# Reading a Charged Strand and Its Neighboring Helix: An Antibody Fv on a DUF4258 Domain

A glutamate on a β-strand gives this site its sharpest feature: a negative charge with arginines nearby on the same strand. Beside it lie a helix that offers leucine among polar residues, and a loop whose backbone is open to hydrogen bonding. The target is a DUF4258 domain-containing protein from Cyanophyceae, and the sequence shown may be one domain of it. The binder is an antibody Fv, a paired heavy and light variable domain.

Target sequence: MHAQEELTERNIPLQVLELVLNQPEQIVDEDNLKVYQGRFEAANRKTYLLRAYVNDQVNPIRVVTVYRTSKINKYLR

Starting antibody, heavy then light chain: VH: DVQLQESGPGLVKPSQSLSLTCTVTGYSITSGGNWNWIRQFPGNELEWMGYINYDGRTRYNPSLKSRISITRDTSKNQFFLQLNPVTTEDTATYYCARFNYPTGNFDYWGQGTLVTVSA VL: DIKMTQSPSLMSASPGEKVTMTCSASSSVAAVYWYQQKPRSSPKPWIYLTSRLASGVPARFSGSGSGTSYSLTISSMEAEDAATYYCQQLLSHPRTFGAGTKLEIK

Backbone model:
């Protein structure tokens, strides 16, 4: 529920989040959570990195927060 | 320009192991991308088999269960398919393909190699 | 597994005709991806993220849909468009393809 409200506020299509959660480009550990992240092409044809903080110890997995960033090289390793 | 090419034996006997190599040029398989095996059966049906991601993670089609292994040799910029044991139902054209994360499609494919499984 | 069902399995069109083929999923998917394949060739990326044309794809092609129902449309058929078209989903593991629609020129 929290993530849906953040998607609206941050202009992230739900389909992009669903695709990244199911087909992550990279999963990294931060602050005792997993970050599922992946590049996507936005409607303006620019590439952004979606980063989703996830508790994957439950089924279905729980998204704690999500954002997009243009600073791809900072995070995608 | 990115190019992928499959190589390996075209004929394998039932109960034996199928081993294929994908040689990638023009792009490092550890720099990015998702590196896949996809096969096409004689009736033209496509089946995604599995991948090795640029970071080394693997994921396999459950239909292949423990029969499949995808590995790589990063020094040769190659990745490999092993399917063991095989049956005649594994007769297909085998493709390697790159999955491109920003677009979400398989943007580069090899030419394909026919593997026949026959006694 | 999500089953992708393409319809029709085979169709023909004359030059200049509008062509529409469909792809339906057994449960909701986020997007579909289309590939064109000609005989003795590997599939080529054609449409991604439901509606975006891959590089080099003519503007007469379009894609649309949502949920479980998707389509590929050619506004005016040309002889070079004769091929088999596959749709694919990536949302649910494993990644799955439809059985294809073979499009022939009349």

Numbers run sequentially along each chain. Structures and outcomes alike are computed, not measured: each verdict on binding reflects how a structure prediction model rated the interface.

The glutamate is target Glu41. In the starting model, light Arg52 forms a salt bridge with it, light Tyr48 hydrogen-bonds to it, and heavy Pro102 pairs with it backbone to backbone. Heavy Arg57, Arg59 and Tyr101 cover the target's loop and the start of its first strand, around Asn22 to Glu25. Light Leu91 lies against the helix at Glu18, Leu19 and Asn22.

## The Glu25 corner and the helix

Round 1 makes the changes heavy R57I + heavy Y101G + light R95N. Together they are computed to be strongly unfavorable, and the starting antibody remains the best design so far. Heavy Arg57 had hydrogen-bonded to the backbone of target Pro24 and Glu25, heavy Tyr101 had rested against Glu25, and light Arg95 had bonded to Gln23. With the changes, the model finds no placement it trusts, so the new contacts can't be read. One likely cost is at heavy 101, where glycine has no side chain to cover Glu25.

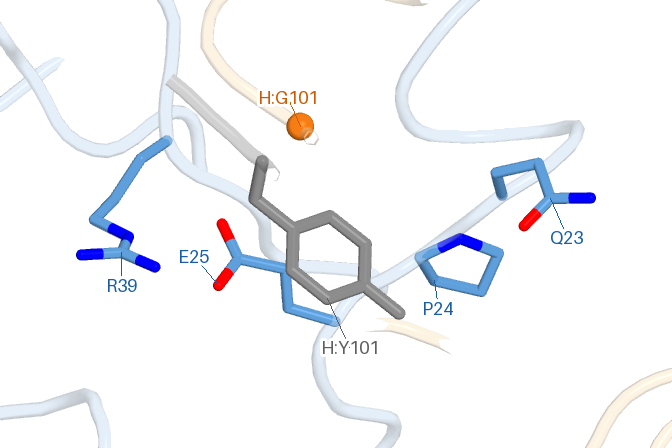
Close-up of heavy Y101G, with the old side chain in gray, the new one in orange and target residues Gln23, Pro24, Glu25 and Arg39 in blue. These views use one predicted model apiece and draw its polar contacts as dashes; the discussion ignores those that don't recur across predictions.

Round 2 makes the changes heavy D55P + light A30D + light L91P. The modelled interaction gets much weaker, and the best design so far is kept. Heavy Asp55 had only grazed target Glu25 and Gln26, while light Ala30 sat against Gln15 and light Leu91 covered Glu18, Leu19 and Asn22. No dependable placement emerges for the variant. Proline is probably a poor stand-in for leucine's larger, flexible side chain on the helix, though the three changes can't be separated.

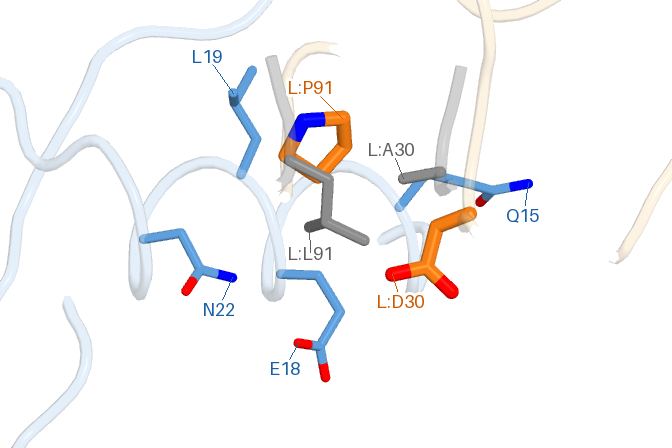
Light A30D and light L91P beside target residues Gln15, Glu18, Leu19 and Asn22.

Round 3 makes the changes heavy Y101D + light R52M. The pair is computed to be strongly unfavorable, so neither change is kept. Heavy Tyr101 had lain against target Glu25, and light Arg52 had held Glu41 by charge while bonding to the backbone of Glu41 and Ala42. The model again settles on no reliable arrangement. Both swaps look costly on charge grounds: aspartate brings a negative charge towards Glu25, and methionine has none to offer Glu41.

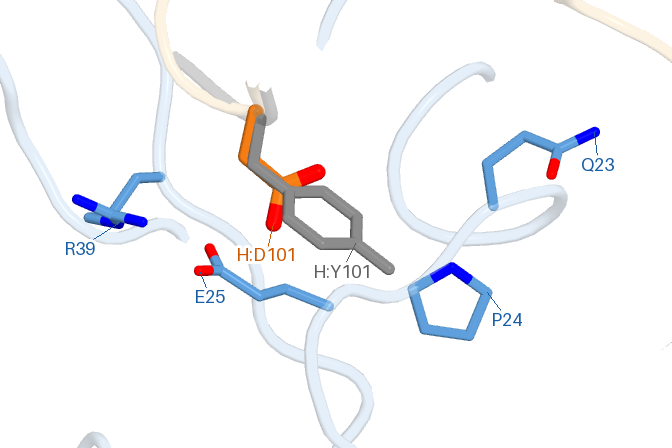
Heavy Y101D laid onto the earlier design's pose, near target residues Gln23, Pro24, Glu25 and Arg39.

Round 4 makes the changes heavy Y54L + heavy R57P + heavy Y101Q. The modelled interaction gets weaker, and the best design so far stands. This time the contacts are readable. Heavy Leu54 now rests on target Glu25, which Tyr54 had only skimmed. Heavy Gln101 bonds to the backbone of Gln23 and touches Glu25 and Gly38. Against this, heavy Pro57 loses Arg57's bonds to Pro24 and Glu25, and light Arg52 loses its bond to the backbone of Ala42. The losses presumably outweigh the gains, but no single change can be blamed.

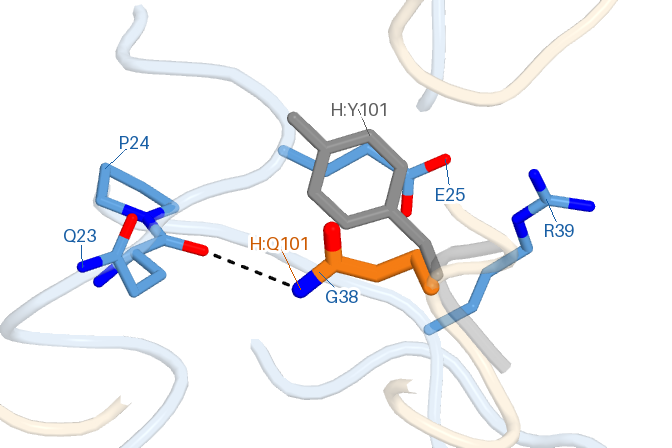
Heavy Y101Q facing target residues Gln23, Pro24, Glu25, Gly38 and Arg39.

Round 5 makes the changes heavy Y101F + light Y33G. They are computed to be unfavorable, and the best design so far is unchanged. Heavy Phe101 still lies against target Glu25, as tyrosine did, but has no hydroxyl. Light Gly33 gives up a marginal touch on Leu19. Elsewhere, heavy Tyr54 gains a hydrogen bond to Gln26, while the light chain exchanges a backbone bond from Leu90 to Gln23 for one from Leu91 to Asn22. These contacts do not clearly explain the decline.

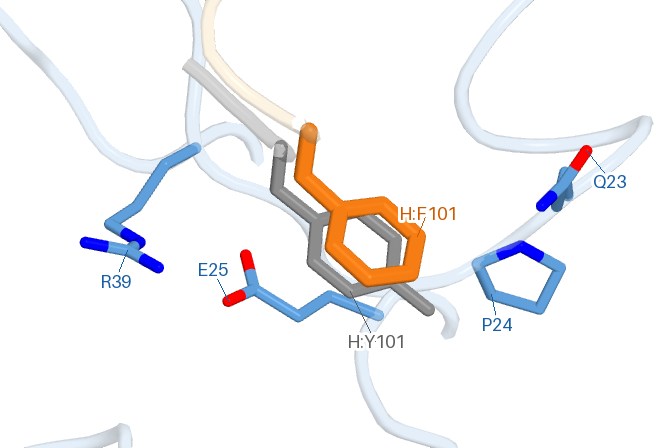
Heavy Y101F near target residues Gln23, Pro24, Glu25 and Arg39.

## The Glu41 strand

Round 6 makes the changes heavy R59L + light R52H. The modelled interaction gets weaker, and both arginines stay in the best design so far. Heavy Arg59 had bonded to the backbone of target Asn22; leucine, which cannot hydrogen-bond through its side chain, holds nothing steadily. Light Arg52 had formed the salt bridge with Glu41, despite the like charge of Arg45 close by, and histidine keeps no lasting contact there. Losing these polar contacts is a reasonable explanation, with the two shares unknown.

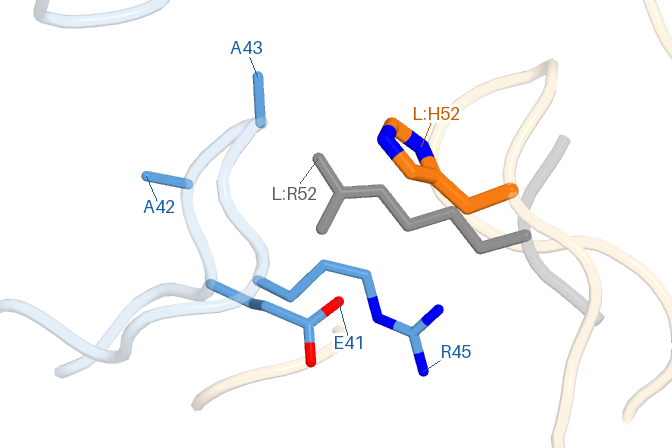
Light R52H beside target residues Glu41, Ala42, Ala43 and Arg45.

Round 7 makes the changes heavy P102H + light A30Y + light R52N. This set is computed to be strongly unfavorable and is not carried forward. Heavy Pro102 had nestled against target Arg39 and Thr47 while its backbone paired with Glu41. Light Ala30 had touched Gln15, and light Arg52 had bridged to Glu41. The model offers no trustworthy placement for the variant. Asparagine is uncharged and cannot replace arginine's salt bridge, a probable part of the cost.

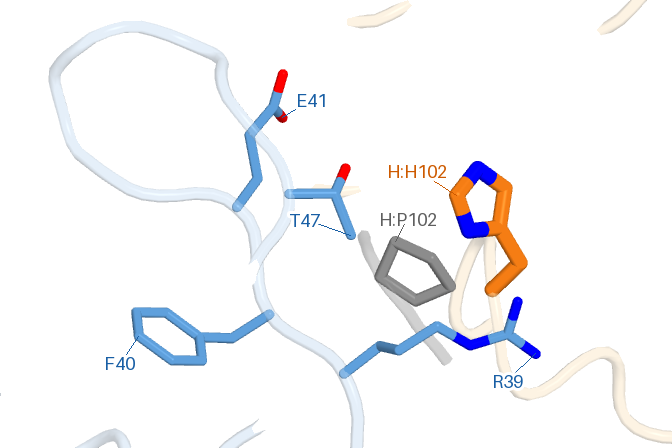
Heavy P102H near target residues Arg39, Phe40, Glu41 and Thr47.

Round 8 makes the changes heavy Y101L + light Y48L. The modelled interaction gets much weaker, and the best design so far remains in place. Heavy Leu101 still lies on target Glu25, so that contact alone does not account for the drop. Light Leu48 loses Tyr48's hold on Glu41, and light Arg52 loses its bond to the backbone of Ala42. Both changes replace a polar aromatic ring with a purely aliphatic chain, which may matter, but the round does not show where.

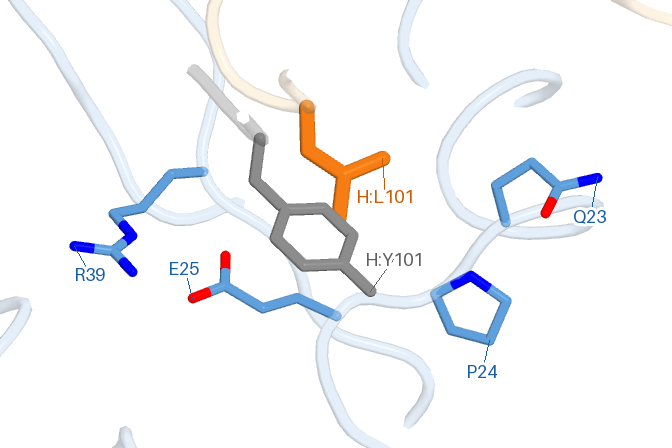
Heavy Y101L facing target residues Gln23, Pro24, Glu25 and Arg39.

## Heavy Tyr101 and the helix-facing light chain

Round 9 makes the changes heavy Y54F + heavy Y101T + light Y33I. They are computed to be strongly unfavorable, and none is kept. Heavy Tyr54 had lightly touched target Glu25, Gln26, Leu76 and Arg77, and light Tyr33 had brushed Leu19; heavy Tyr101 had the firmer contact, with Glu25. No placement is reliable enough to show what replaces them. Threonine's small side chain, without an aromatic ring, probably covers the Glu25 corner poorly.

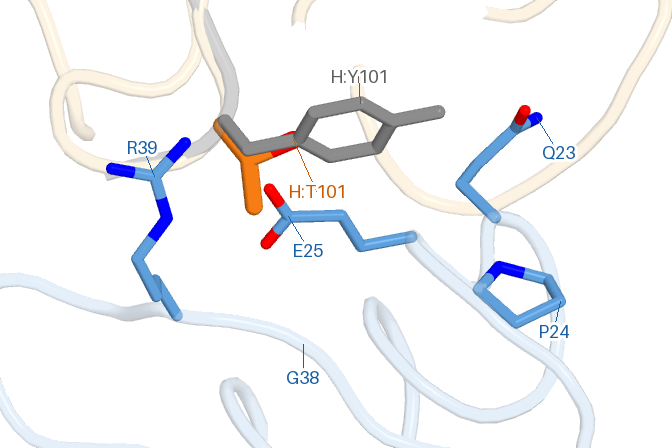
Heavy Y101T laid onto the earlier design's pose, near target residues Gln23, Pro24, Glu25, Gly38 and Arg39.

Round 10 makes the changes heavy R57E + heavy Y101R + light L91Y. The modelled interaction gets much weaker, and the best design so far holds. Heavy Arg57 had bonded to the backbone of target Pro24 and Glu25, and light Leu91 had covered Glu18, Leu19 and Asn22. The model commits to no arrangement of the variant. A glutamate at heavy 57 would bring negative charge towards Glu25, a plausible penalty, though the other two changes may contribute as much.

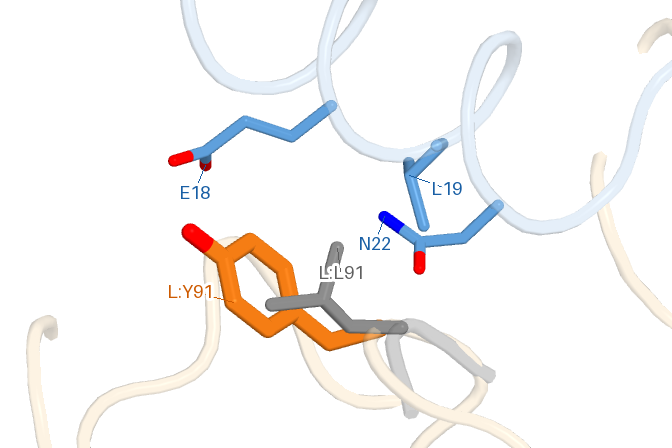
Light L91Y laid onto the earlier design's pose, against target residues Glu18, Leu19 and Asn22.

Round 11 makes the changes heavy Y101R + light R52V + light L91G. Together they are computed to be strongly unfavorable, and the best design so far is retained. The antibody shifts on the target. Heavy Arg101 rests on Glu25 and bonds to the backbone of Gln23, and heavy Asn34, Asn36 and Tyr51 also reach Gln23. Yet light Val52 has no charge with which to hold Glu41, light Gly91 merely skims Glu18 and Asn22, and heavy Arg57 loses its bonds. The lost charge pairing and helix contact probably outweigh the gains around Gln23.

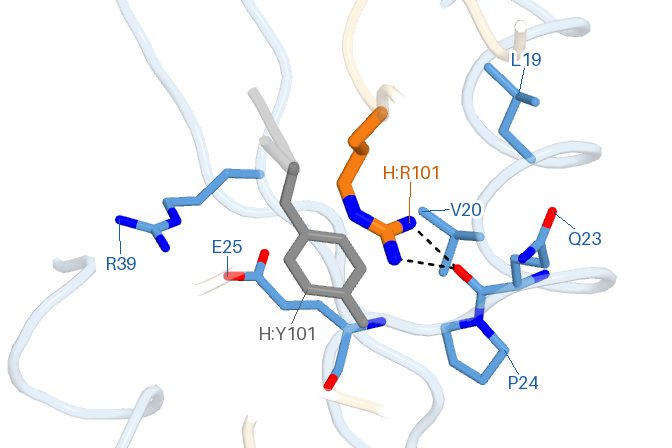
Heavy Y101R among target residues Leu19, Val20, Gln23, Pro24, Glu25 and Arg39.

Round 12 makes the changes heavy Y54L + light Y48N + light L91I. The set is computed to be favorable, and all three changes enter the best design so far. Heavy Leu54 settles against target Glu25 and Leu76, where tyrosine only grazed. Light Ile91 keeps leucine's contacts with Glu18, Leu19 and Asn22. Heavy Tyr101 gains a bond to the backbone of Gln23, and heavy Arg59 one to Gln23 itself. There are losses too: light Asn48 no longer holds Glu41, and heavy Arg57 gives up its backbone bonds. Added hydrophobic contact at Leu76 may help, but the credit belongs to the set.

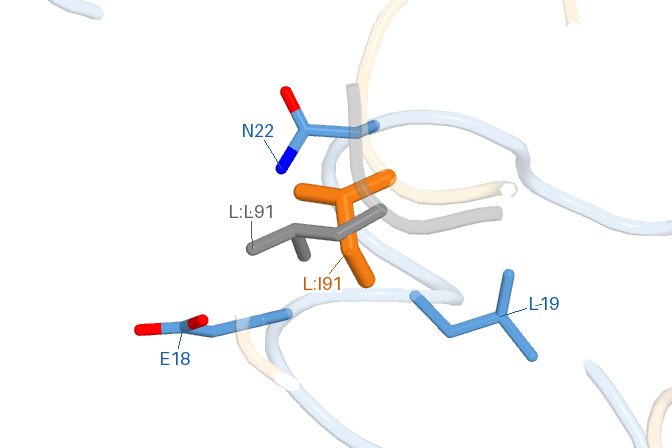
Light L91I against target residues Glu18, Leu19 and Asn22.

## The Gln23 loop and the Gln26 edge

Round 13 makes the changes heavy R57I + light S92T. The modelled interaction gets stronger, and both changes join the best design so far. By now heavy Arg57 only brushes target Ile27, so isoleucine gives up little there. Light Ser92 had bonded to Gln23 through its backbone, and Thr92 barely reaches it. Elsewhere, heavy Tyr27 gains a hydrogen bond to Arg39, and heavy Asp55 moves against Gln26. These new polar contacts may account for the gain, but how the changes produce them is unclear.

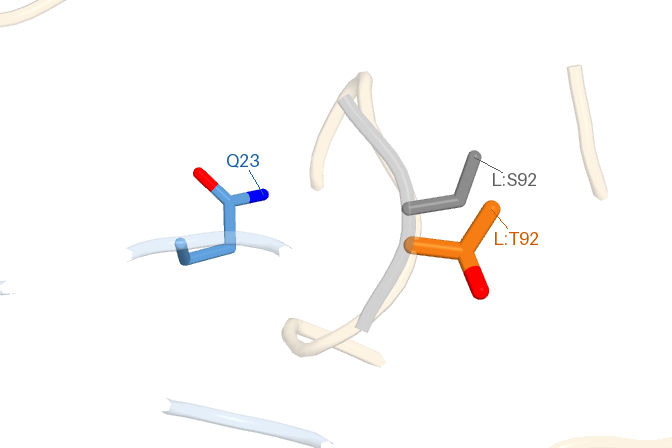
Light S92T beside target residue Gln23.

Round 14 makes the changes heavy N53H + heavy D55L + light I91T. They are computed to be strongly unfavorable, and the best design so far is untouched. Heavy His53 does gain a bond to the backbone of target Glu25. But heavy Leu55 cannot replace Asp55's hydrogen bond to Gln26, and light Thr91, smaller and more polar than isoleucine, only lightly touches Leu19 and Asn22. Heavy Tyr27 also loses Arg39. The weaker grip on Gln26 and the helix is the likelier explanation, without a clear division between them.

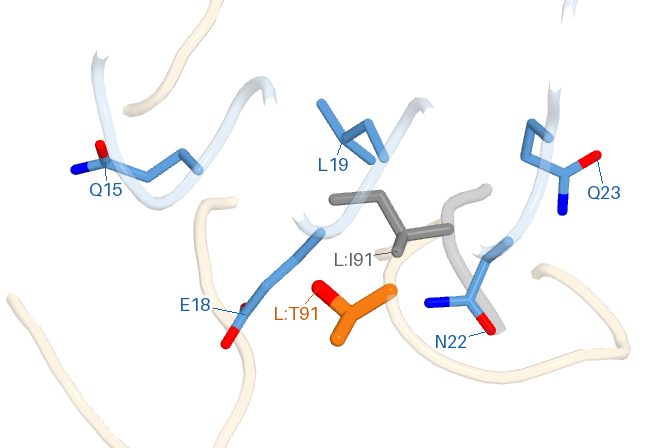
Light I91T near target residues Gln15, Glu18, Leu19, Asn22 and Gln23.

## The first heavy-chain loop and the Gln15 edge

Round 15 makes the changes heavy Y27K + heavy G32I + light L90V. The modelled interaction gets much weaker, and none of the three is adopted. Heavy Ile32 gains contact with target Glu25, Arg39 and Leu76, and light Val90 keeps its backbone bond to Gln23. However, heavy Lys27 loses the bond to Arg39, heavy Gly33 loses its backbone bond to Glu25, and heavy Leu54 pulls away from Gln26 and Leu76. Lysine facing Arg39 sets like charges near each other, one plausible cost among several.

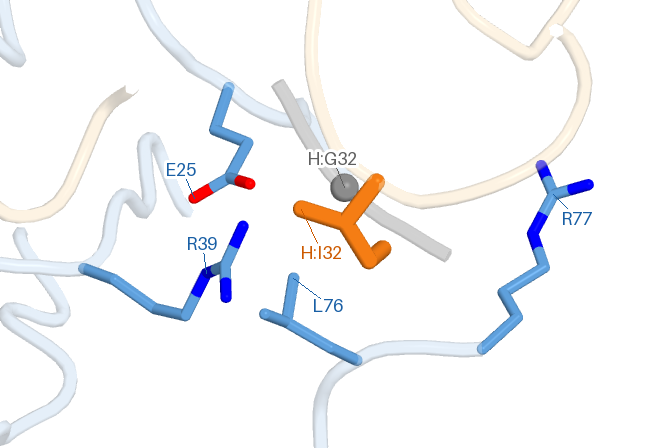
Heavy G32I among target residues Glu25, Arg39, Leu76 and Arg77.

Round 16 makes the changes heavy N53S + light A31G + light L49D. The set is computed to be strongly unfavorable, leaving the best design so far as it was. Light Asp49 gains a hydrogen bond to target Gln15, but heavy Ser53 and light Gly31 lose their faint touches on Glu25 and Gln15. Farther away, heavy Tyr27 releases Arg39, heavy Leu54 leaves Leu76, and heavy Arg59 loses its bond to Gln23. Those losses fit the weaker prediction, yet the contacts do not show which change sets them off.

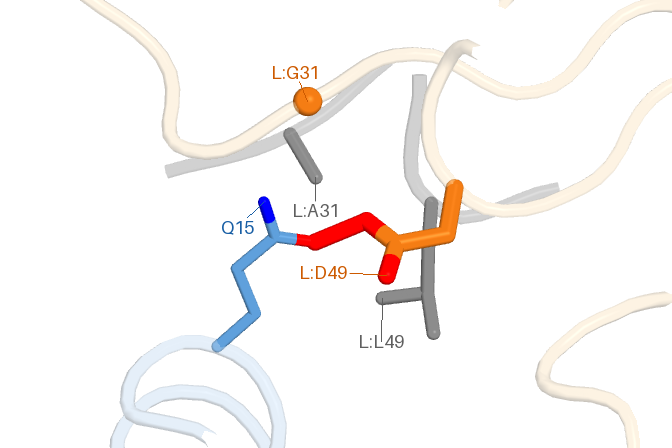
Light L49D and light A31G beside target residue Gln15.

## Heavy Arg59, Phe99 and Tyr101

Round 17 makes the changes heavy R59E + heavy F99D. The modelled interaction gets much weaker, and both original residues stay. Heavy Arg59 had bonded to target Gln23 and to the backbone of Asn22, while heavy Phe99 had lain against Leu19. The variant has no placement the model trusts. A charged aspartate is a poor match for hydrophobic Leu19, which probably contributes, though the change at Arg59 could matter as much.

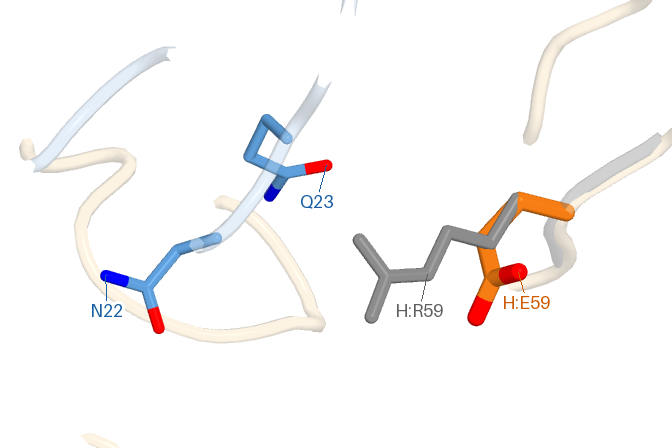
Heavy R59E laid onto the earlier design's pose, near target residues Asn22 and Gln23.

Round 18 makes the changes heavy R59G + heavy Y101K. They are computed to be strongly unfavorable, and the best design so far does not change. Heavy Tyr101 had spread across target Leu19, Gln23, Pro24, Glu25 and Arg39 while bonding to the backbone of Gln23 and Pro24. Heavy Arg59 had held Asn22 and Gln23. No clear arrangement replaces them. Glycine has no side chain to reach with, and lysine lacks the aromatic ring; either loss could be costly.

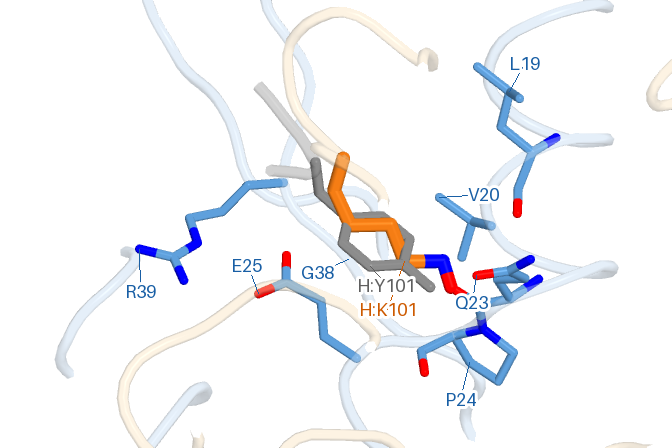
Heavy Y101K among target residues Leu19, Val20, Gln23, Pro24, Glu25, Gly38 and Arg39.

## The final complex

The overall best is the design reached in round 13. It differs from the start by heavy Y54L + heavy R57I + light Y48N + light L91I + light S92T, and is predicted to bind better than the starting antibody.

Final antibody, heavy then light chain: VH: DVQLQESGPGLVKPSQSLSLTCTVTGYSITSGGNWNWIRQFPGNELEWMGYINLDGITRYNPSLKSRISITRDTSKNQFFLQLNPVTTEDTATYYCARFNYPTGNFDYWGQGTLVTVSA VL: DIKMTQSPSLMSASPGEKVTMTCSASSSVAAVYWYQQKPRSSPKPWINLTSRLASGVPARFSGSGSGTSYSLTISSMEAEDAATYYCQQLITHPRTFGAGTKLEIK

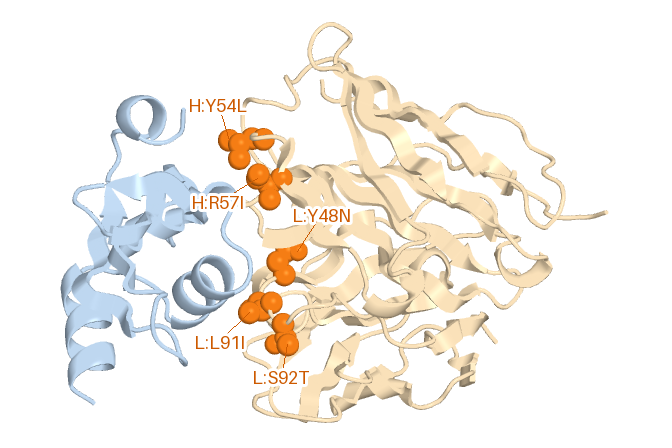
The whole final complex, with the target in pale blue, the binder in pale orange and the side chains that differ from the start as orange spheres.

## What this target wants from a binder

The predictions favor a tyrosine at heavy 101, where it combines an aromatic surface with hydrogen bonds to the target's Gln23–Pro24 backbone. Small, acidic, basic, aliphatic and amide replacements all fare worse, as does phenylalanine, though always alongside other changes.

Against the helix, light 91 favors a branched hydrophobic side chain. Leucine and isoleucine both serve; proline, tyrosine, glycine and threonine appear only in sets that weaken the prediction. Heavy Phe99 adds hydrophobic contact at Leu19, and its one tested replacement, aspartate, belongs to a poor set.

Two arginines look worth keeping. Light Arg52 answers the charge of Glu41, and no set that replaces it does well. Heavy Arg59 serves Asn22 and Gln23, with the same pattern. Heavy Pro102 deserves caution too, on the evidence of a single mixed round.

Other positions depend on their surroundings. Heavy 54 accepts leucine in the improved design, yet leucine also appears in a weaker set. Heavy 57 accepts isoleucine once its arginine has lost its main contacts. Light 48 tolerates asparagine in one set, while leucine there accompanies a large loss. At the edge, heavy Asp55 suits Gln26 and heavy Tyr27 suits Arg39.

What to avoid, on these predictions, is acid near Glu25, added positive charge facing Arg39, and small or polar side chains where the helix offers Leu19. A new contact is not enough in itself: several weaker variants gain one while losing others across the interface.